# Fitting a helical minibinder to a STAS domain

The site on this STAS domain-containing protein from Planctomycetia posed a problem of mixed chemistry. Aliphatic side chains and prolines lay among acids, amides and hydroxyls, so a binder had to cover greasy surface without stranding polar groups away from water.

Target sequence: MLNVQTVGSVNVIKVRSALQDECLANARKTVQDCLDKRRFWLILNLHDCPLINSQGLEFIVDSQQDCLARGGRLVVAEPQPLTSEILGVTGIDEQVAVYRDMRGALSDFAR

Starting minibinder, 71 residues: MKLTEEEVKFILAALNPGGAKSPKGKKLFELLKKYGRNIEVKEDEEAEKIFEKMSDEQLEKLMKKIEEIQQ

Predicted starting complex, target first:
């Protein structure tokens, strides 16, 4: 389950189930739709995303690279504790900025 | 960080297609499912070799760590 909300220049993609299988397929399509509409400033909000698999991690890295290639970027907001540990241990949080809350994430784009 | 790189690999393997075919992968998946309400797993990919190297003690320790992280 995915929800997209626009906040100024930023699209917020809220993931509301585990980032795998059908939810992941929908997330990939959602990012592509954003890019097709020239929306290159993305927040992936994981507050309601309980788990992430290897393909979900790959999706995060790939989506950030796609945004960067177009002059934007993707950041992650509000990962649950287990997801936050995984992002840290895998080193993905060195490639993709991760924020504890939406205020931090939105502030990243105001800079 | 509370989790090691090896422990993260076990978690990811349990969540990949086929990971729940292993008895240890199934135990870990069932714990993870407790926290991830809408999890569905496809049956058609194998992760058995990853769990062949996992000891029962490693499994129990990892499950305890996950519970502590998710408090």
């Amino acid at each position: 389950m995915l929800n997209v909300q626009t906040v100024g220049s930023v699209n917020v993609i809220k993931v509301r189930s585990a980032l795998q299988d059908e939810c992941l397929a929908n997330a990939r399509k959602t990012v592509q739709d954003c890019l097709d509409k020239r929306r290159f400033w993305l927040i992936l909000n994981l507050h309601d995303c309980p788990l992430i698999n290897s393909q979900g991690l790959e999706f995060i890295v790939d989506s950030q690279q796609d945004c960067l290639a177009r002059g934007g970027r993707l950041v992650v907001a509000e990962p649950q504790p287990l997801t936050s540990e995984i992002l840290g241990v895998t080193g993905i949080d060195e490639q993709v900025a991760v924020y504890r809350d939406m205020r931090g994430a939105l502030s990243d784009f105001a800079r | 960080m509370k989790l090691t790189e090896e422990e993260v690999k076990f978690i990811l393997a349990a969540l990949n297609p086929g990971g729940a075919k292993s008895p240890k992968g199934k135990k870990l998946f069932e714990l993870l499912k407790k926290y991830g309400r809408n999890i569905e797993v496809k049956e058609d990919e194998e992760a058995e070799k990853i769990f062949e190297k996992m000891s029962d003690e490693q499994l129990e320790k990892l499950m305890k760590k996950i519970e502590e992280i998710q408090q």

All structures and binding outcomes here were predicted computationally, not measured. Each step mutated the parent, meaning the best binder design up to that point.

## 1. Val8Asp + Leu12Phe

Both residues lay in helix 1, their contacts unknown because the starting design could not be placed reliably on the target. Predicted affinity was lower than the parent's, and the pair was dropped. The variant had no reliable placement either, leaving the cause unresolved.

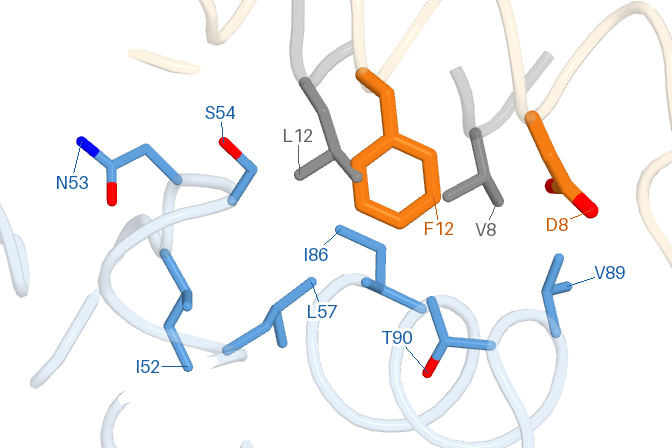
Val8Asp + Leu12Phe, with old side chains in gray, new ones in orange, and target Ile52, Asn53, Ser54, Leu57, Ile86, Val89 and Thr90 in blue. Only one of the repeated predictions is pictured each time, with dashes for its possible hydrogen bonds; the text counts only contacts that most of the models share.

## 2. Asn16Asp

Asn16, also in helix 1, likewise had no assignable partners. The mutation helped predicted binding and was kept. Asp16 hydrogen-bonded to target Ser54, including its backbone. A carboxylate is a stronger acceptor than an amide, which probably helped settle the binder in place.

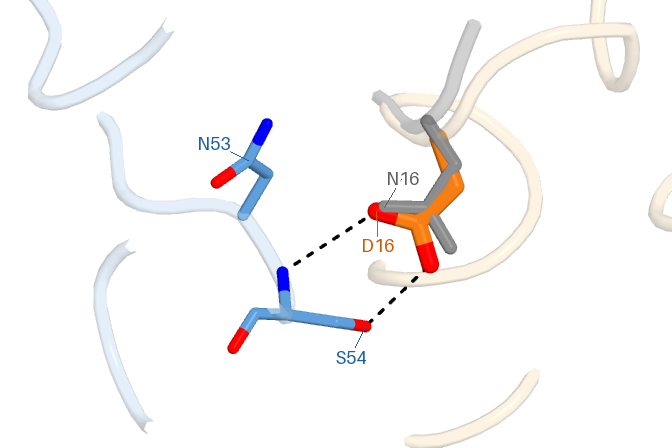
Asn16Asp with target Asn53 and Ser54.

## 3. Leu12Phe

In the new parent, Leu12 rested against target Asn53 and Leu57. Swapping in phenylalanine gave a stronger predicted binder, which became the parent. The ring kept those neighbors and reached target Ser54 and Ile86, while binder Asp16 gained contact with target Asn53. It plausibly fitted this surface better than leucine.

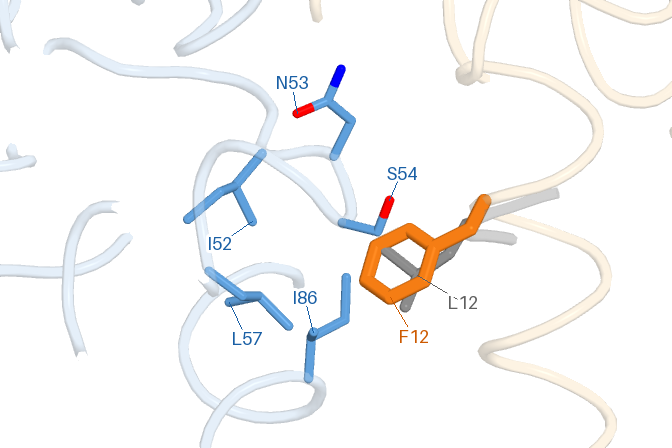
Leu12Phe with target Ile52, Asn53, Ser54, Leu57 and Ile86.

## 4. Tyr35Lys

Tyr35, in helix 2, only grazed target Pro50. The variant's computed affinity was lower, so tyrosine stayed. Lysine leaned more fully on that proline, but binder Asp16 lost its contact with target Asn53 and its bond to the Ser54 backbone. The salt bridge from binder Lys42 to target Asp21 also broke. These losses probably outweighed the local gain.

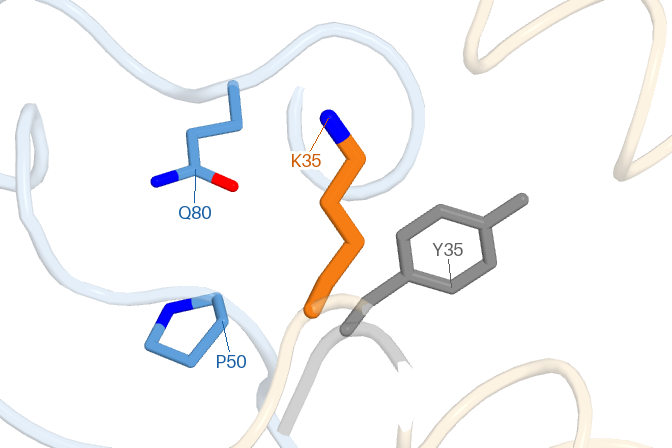
Tyr35Lys with target Pro50 and Gln80.

## 5. Glu5Asp

Glu5, early in helix 1, lay against target Val89. Shortening it hurt predicted binding badly, and the mutation was discarded. No dependable arrangement of the complex remained. Glutamate's extra methylene may have covered the valine while holding the charge clear; aspartate is also a poorer helix former.

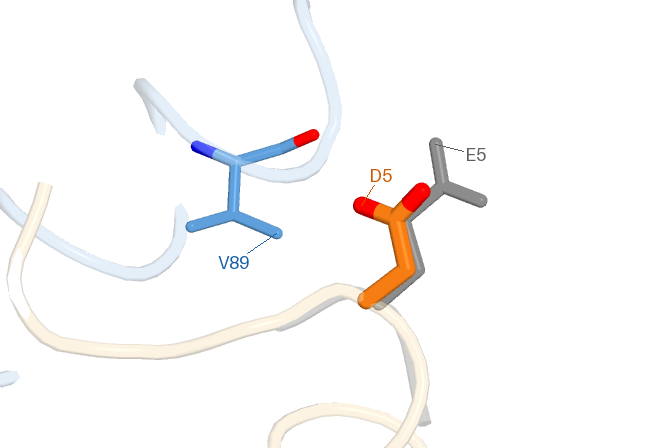
Glu5Asp with target Val89.

## 6. Pro17Ser + Tyr35Phe + Ser55Thr

Binder Pro17 in helix 1 and Ser55 in a loop had no lasting target contacts, while Tyr35 brushed target Pro50. Together the swaps made a stronger predicted binder, and all were carried forward.

Phe35 met target Leu51, a reasonable partner for a nonpolar ring, while Ser17 and Thr55 stayed unengaged. Binder Leu32 lost touch with that leucine, and Asp16 gave up its contact with target Asn53 and its bond to the Ser54 backbone. The contacts did not clearly explain the gain, and no single mutation could be credited.

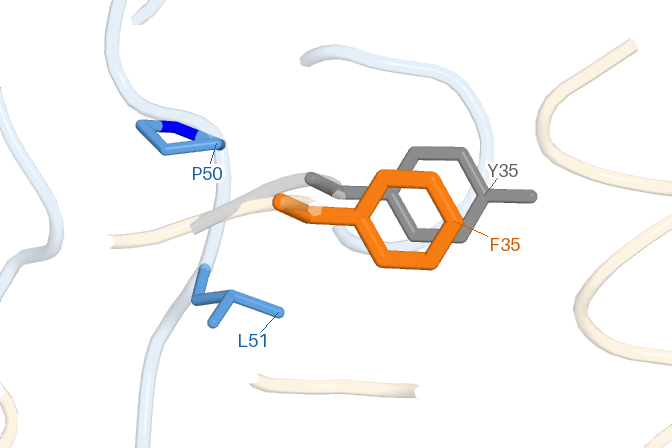
Tyr35Phe with target Pro50 and Leu51.

## 7. Ile66Gln

Ile66, in helix 4, made only glancing contact with target Leu82. Modelled affinity was far lower with glutamine, and the parent stood. The binder no longer docked convincingly. So light a contact hardly explained that; perhaps isoleucine supported the binder's own hydrophobic core.

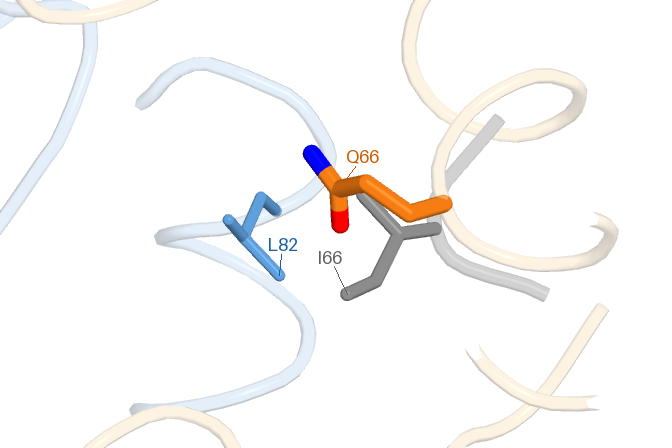
Ile66Gln with target Leu82.

## 8. Phe12Ile

Phe12 touched target Asn53, Ser54, Leu57 and Ile86. Isoleucine helped computed binding and replaced it in the parent. Ile12 reached only target Ser54 and Leu57, but binder Leu15 now met target Leu51, and Asp16 regained its bond to the Ser54 backbone. The compact, branched shape may have let neighboring residues seat better, suggesting that fit mattered more than bulk.

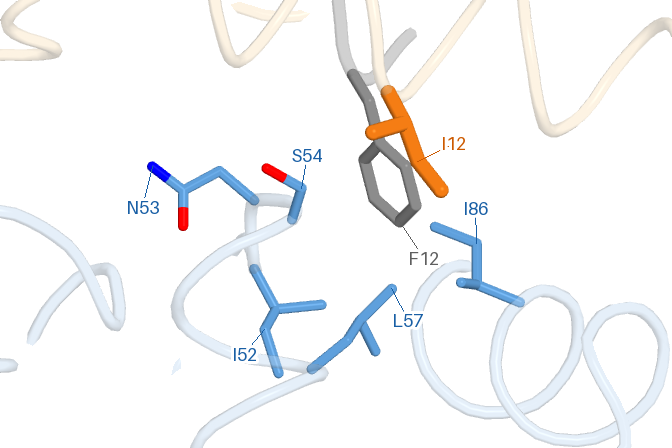
Phe12Ile with target Ile52, Asn53, Ser54, Leu57 and Ile86.

## 9. Met54Ile

The binder's Met54 sat in a loop without a persistent target partner. Swapping in isoleucine left predicted binding about as good, and methionine was retained. Isoleucine found no partner either, consistent with a conservative change outside the interface.

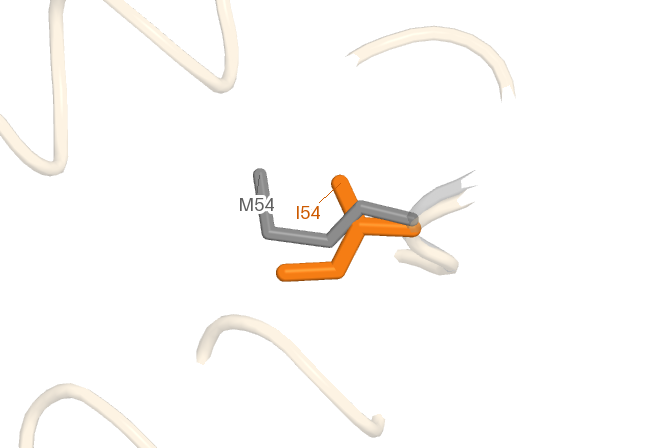
Met54Ile, with no target residue near enough to draw.

## 10. Ile39Met

Ile39, a loop residue, nestled against target Leu51. The variant had lower predicted affinity and was set aside. Methionine still reached the leucine, but binder Glu40 lost contact with target Asp21. A longer, more flexible side chain may have held the loop less firmly.

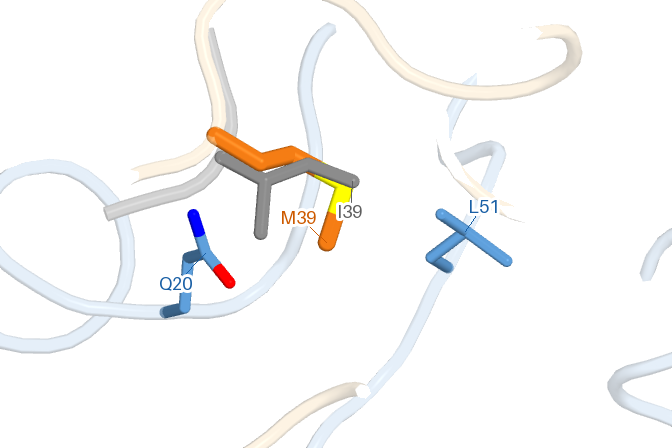
Ile39Met with target Gln20 and Leu51.

## 11. Leu3Arg

Leu3, in the N-terminal loop, lay along target Glu85 and formed a backbone hydrogen bond with it. Arginine hurt modelled binding severely and was rejected. The complex lost any trustworthy geometry. Despite the possible charge pairing, this spot probably needed leucine's nonpolar shape, with target Leu82 and Val89 nearby.

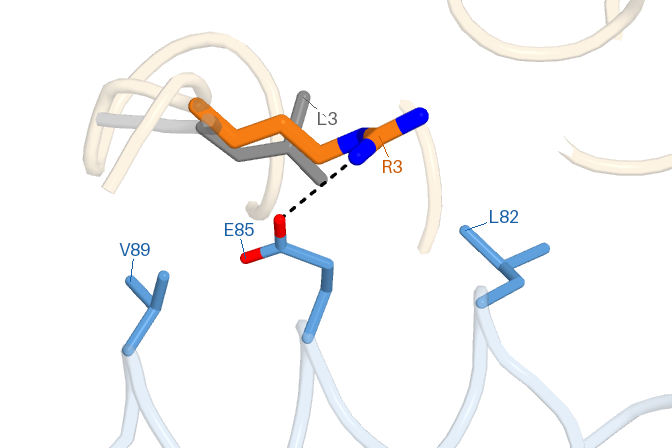
Leu3Arg with target Leu82, Glu85 and Val89.

## 12. Ile69Ala

Ile69, in helix 4, covered target Pro81 and Leu82. Alanine left a much weaker predicted binder, so isoleucine stayed. Ala69 made no sustained target contact. Binder Met1 shifted from target Gly88 and Val89 to Leu82, and binder Lys2 lost its backbone hydrogen bond to target Glu85. Although binder Phe35 picked up target Leu51, removing this hydrophobic support apparently unsettled the N-terminus too.

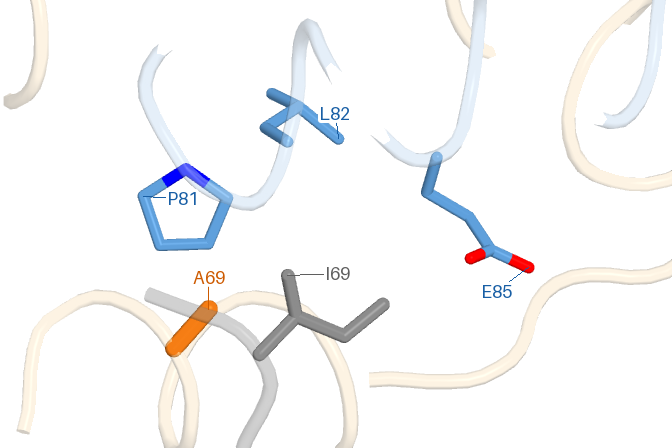
Ile69Ala with target Pro81, Leu82 and Glu85.

## 13. Leu31Ala + Ile39Leu

Leu31, in helix 2, had no regular target contact, whereas Ile39 touched target Leu51. Computed affinity was higher, and both mutations entered the parent. Leu39 kept that contact and Ala31 remained unengaged. Binder Gln70 traded packing against target Leu82 for a hydrogen bond to target Gln80, and binder Glu40 stopped resting on target Asp21. A small reseating may have helped, but neither mutation was tested alone.

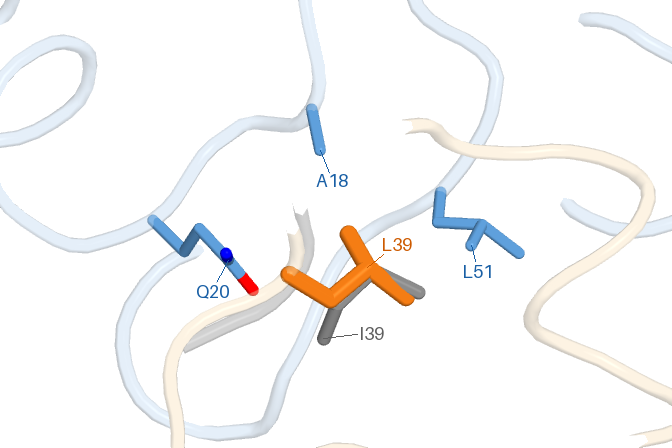
Ile39Leu with target Ala18, Gln20 and Leu51.

## 14. Leu39Val

Leu39 sat against target Leu51. Valine hurt predicted binding and was not kept. It lost the leucine and merely skimmed target Gln20, presumably being too short. The bond from binder Gln70 to target Gln80 also disappeared, and relief of a like-charge approach between binder Glu40 and target Asp21 evidently did not compensate.

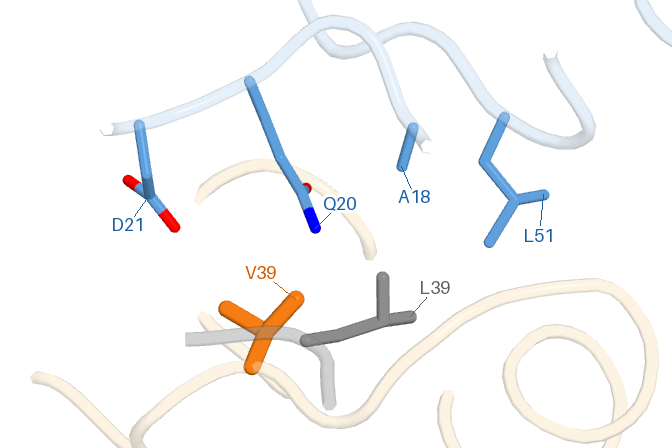
Leu39Val with target Ala18, Gln20, Asp21 and Leu51.

## 15. Ser22Asn

Ser22 occupied a loop with no stable contact to the target. Swapping in asparagine produced a stronger binder in the prediction, and it was adopted. Asn22 did not engage the target either, so the contacts offered no explanation.

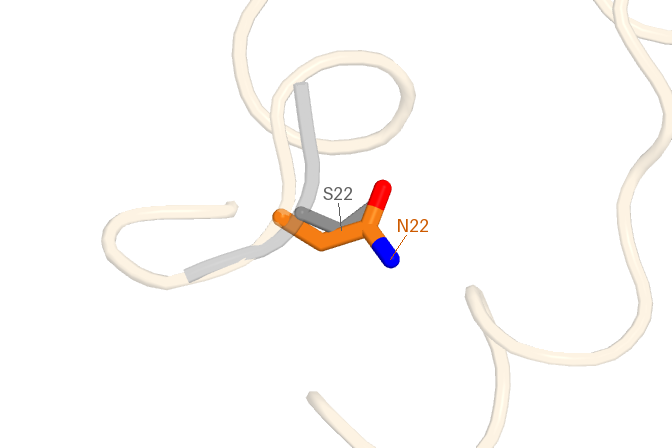
Ser22Asn, with no target residue near enough to draw.

## 16. Asp16Gly

Asp16 pressed against target Ser54 and hydrogen-bonded to it, backbone included. Predicted affinity was far lower with glycine, and aspartate stayed. Gly16 held none of these contacts, and binder Gln70 lost its bond to target Gln80. Losing the polar anchor was the likely cause, perhaps compounded by a looser helix.

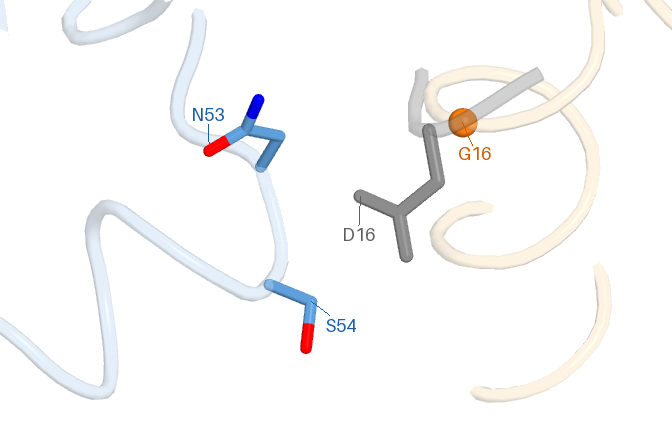
Asp16Gly with target Asn53 and Ser54.

## 17. Asp16Asn

The same aspartate, bonded to target Ser54, was returned to the starting amide. This hurt computed binding, and the parent was retained. Asn16 kept only the hydrogen bond to the serine's backbone, and binder Gln70 again lost target Gln80. An amide apparently did only part of the carboxylate's job.

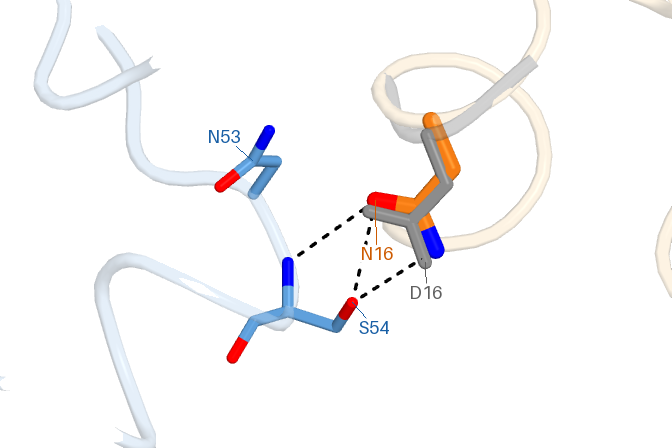
Asp16Asn with target Asn53 and Ser54.

## What this target wants from a binder

The best design emerged from step 15 and carried Leu12Ile + Asn16Asp + Pro17Ser + Ser22Asn + Leu31Ala + Tyr35Phe + Ile39Leu + Ser55Thr. Its predicted binding was far better than the starting design's, and its interface was modelled with confidence.

Final sequence: MKLTEEEVKFIIAALDSGGAKNPKGKKLFEALKKFGRNLEVKEDEEAEKIFEKMTDEQLEKLMKKIEEIQQ

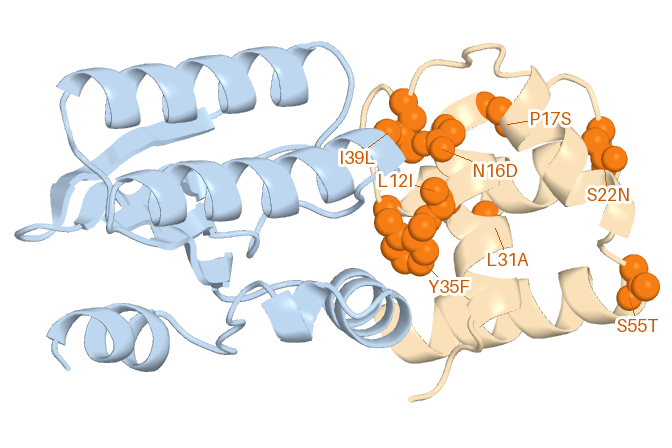
The final complex, with the target pale blue, the binder pale orange and side chains that differ from the start as orange spheres.

The predictions favored a polar anchor supported by well-fitted aliphatic side chains. The anchor was binder Asp16 on target Ser54, where asparagine did worse and glycine much worse. At binder position 12, facing target Ser54 and Leu57, isoleucine outdid phenylalanine, which had outdone leucine. Target Leu51 was covered by binder Leu15 and position 39, where isoleucine was preferred to methionine and leucine to valine.

Along the target helix from Pro81 to Val89, the predictions favored keeping binder Leu3 against Glu85, Glu5 against Val89, and Ile69 over Pro81, Leu82 and Glu85. Binder Met1, Lys2, Val8 and Gln70 added contacts in that region, and binder Lys42 paired with target Asp21, though none of these was mutated alone.

The changes to avoid, by these predictions, were shortening binder Glu5 or Ile69, putting arginine at position 3 or lysine at 35, and replacing Ile66 with polar glutamine, even though Ile66 scarcely met the target.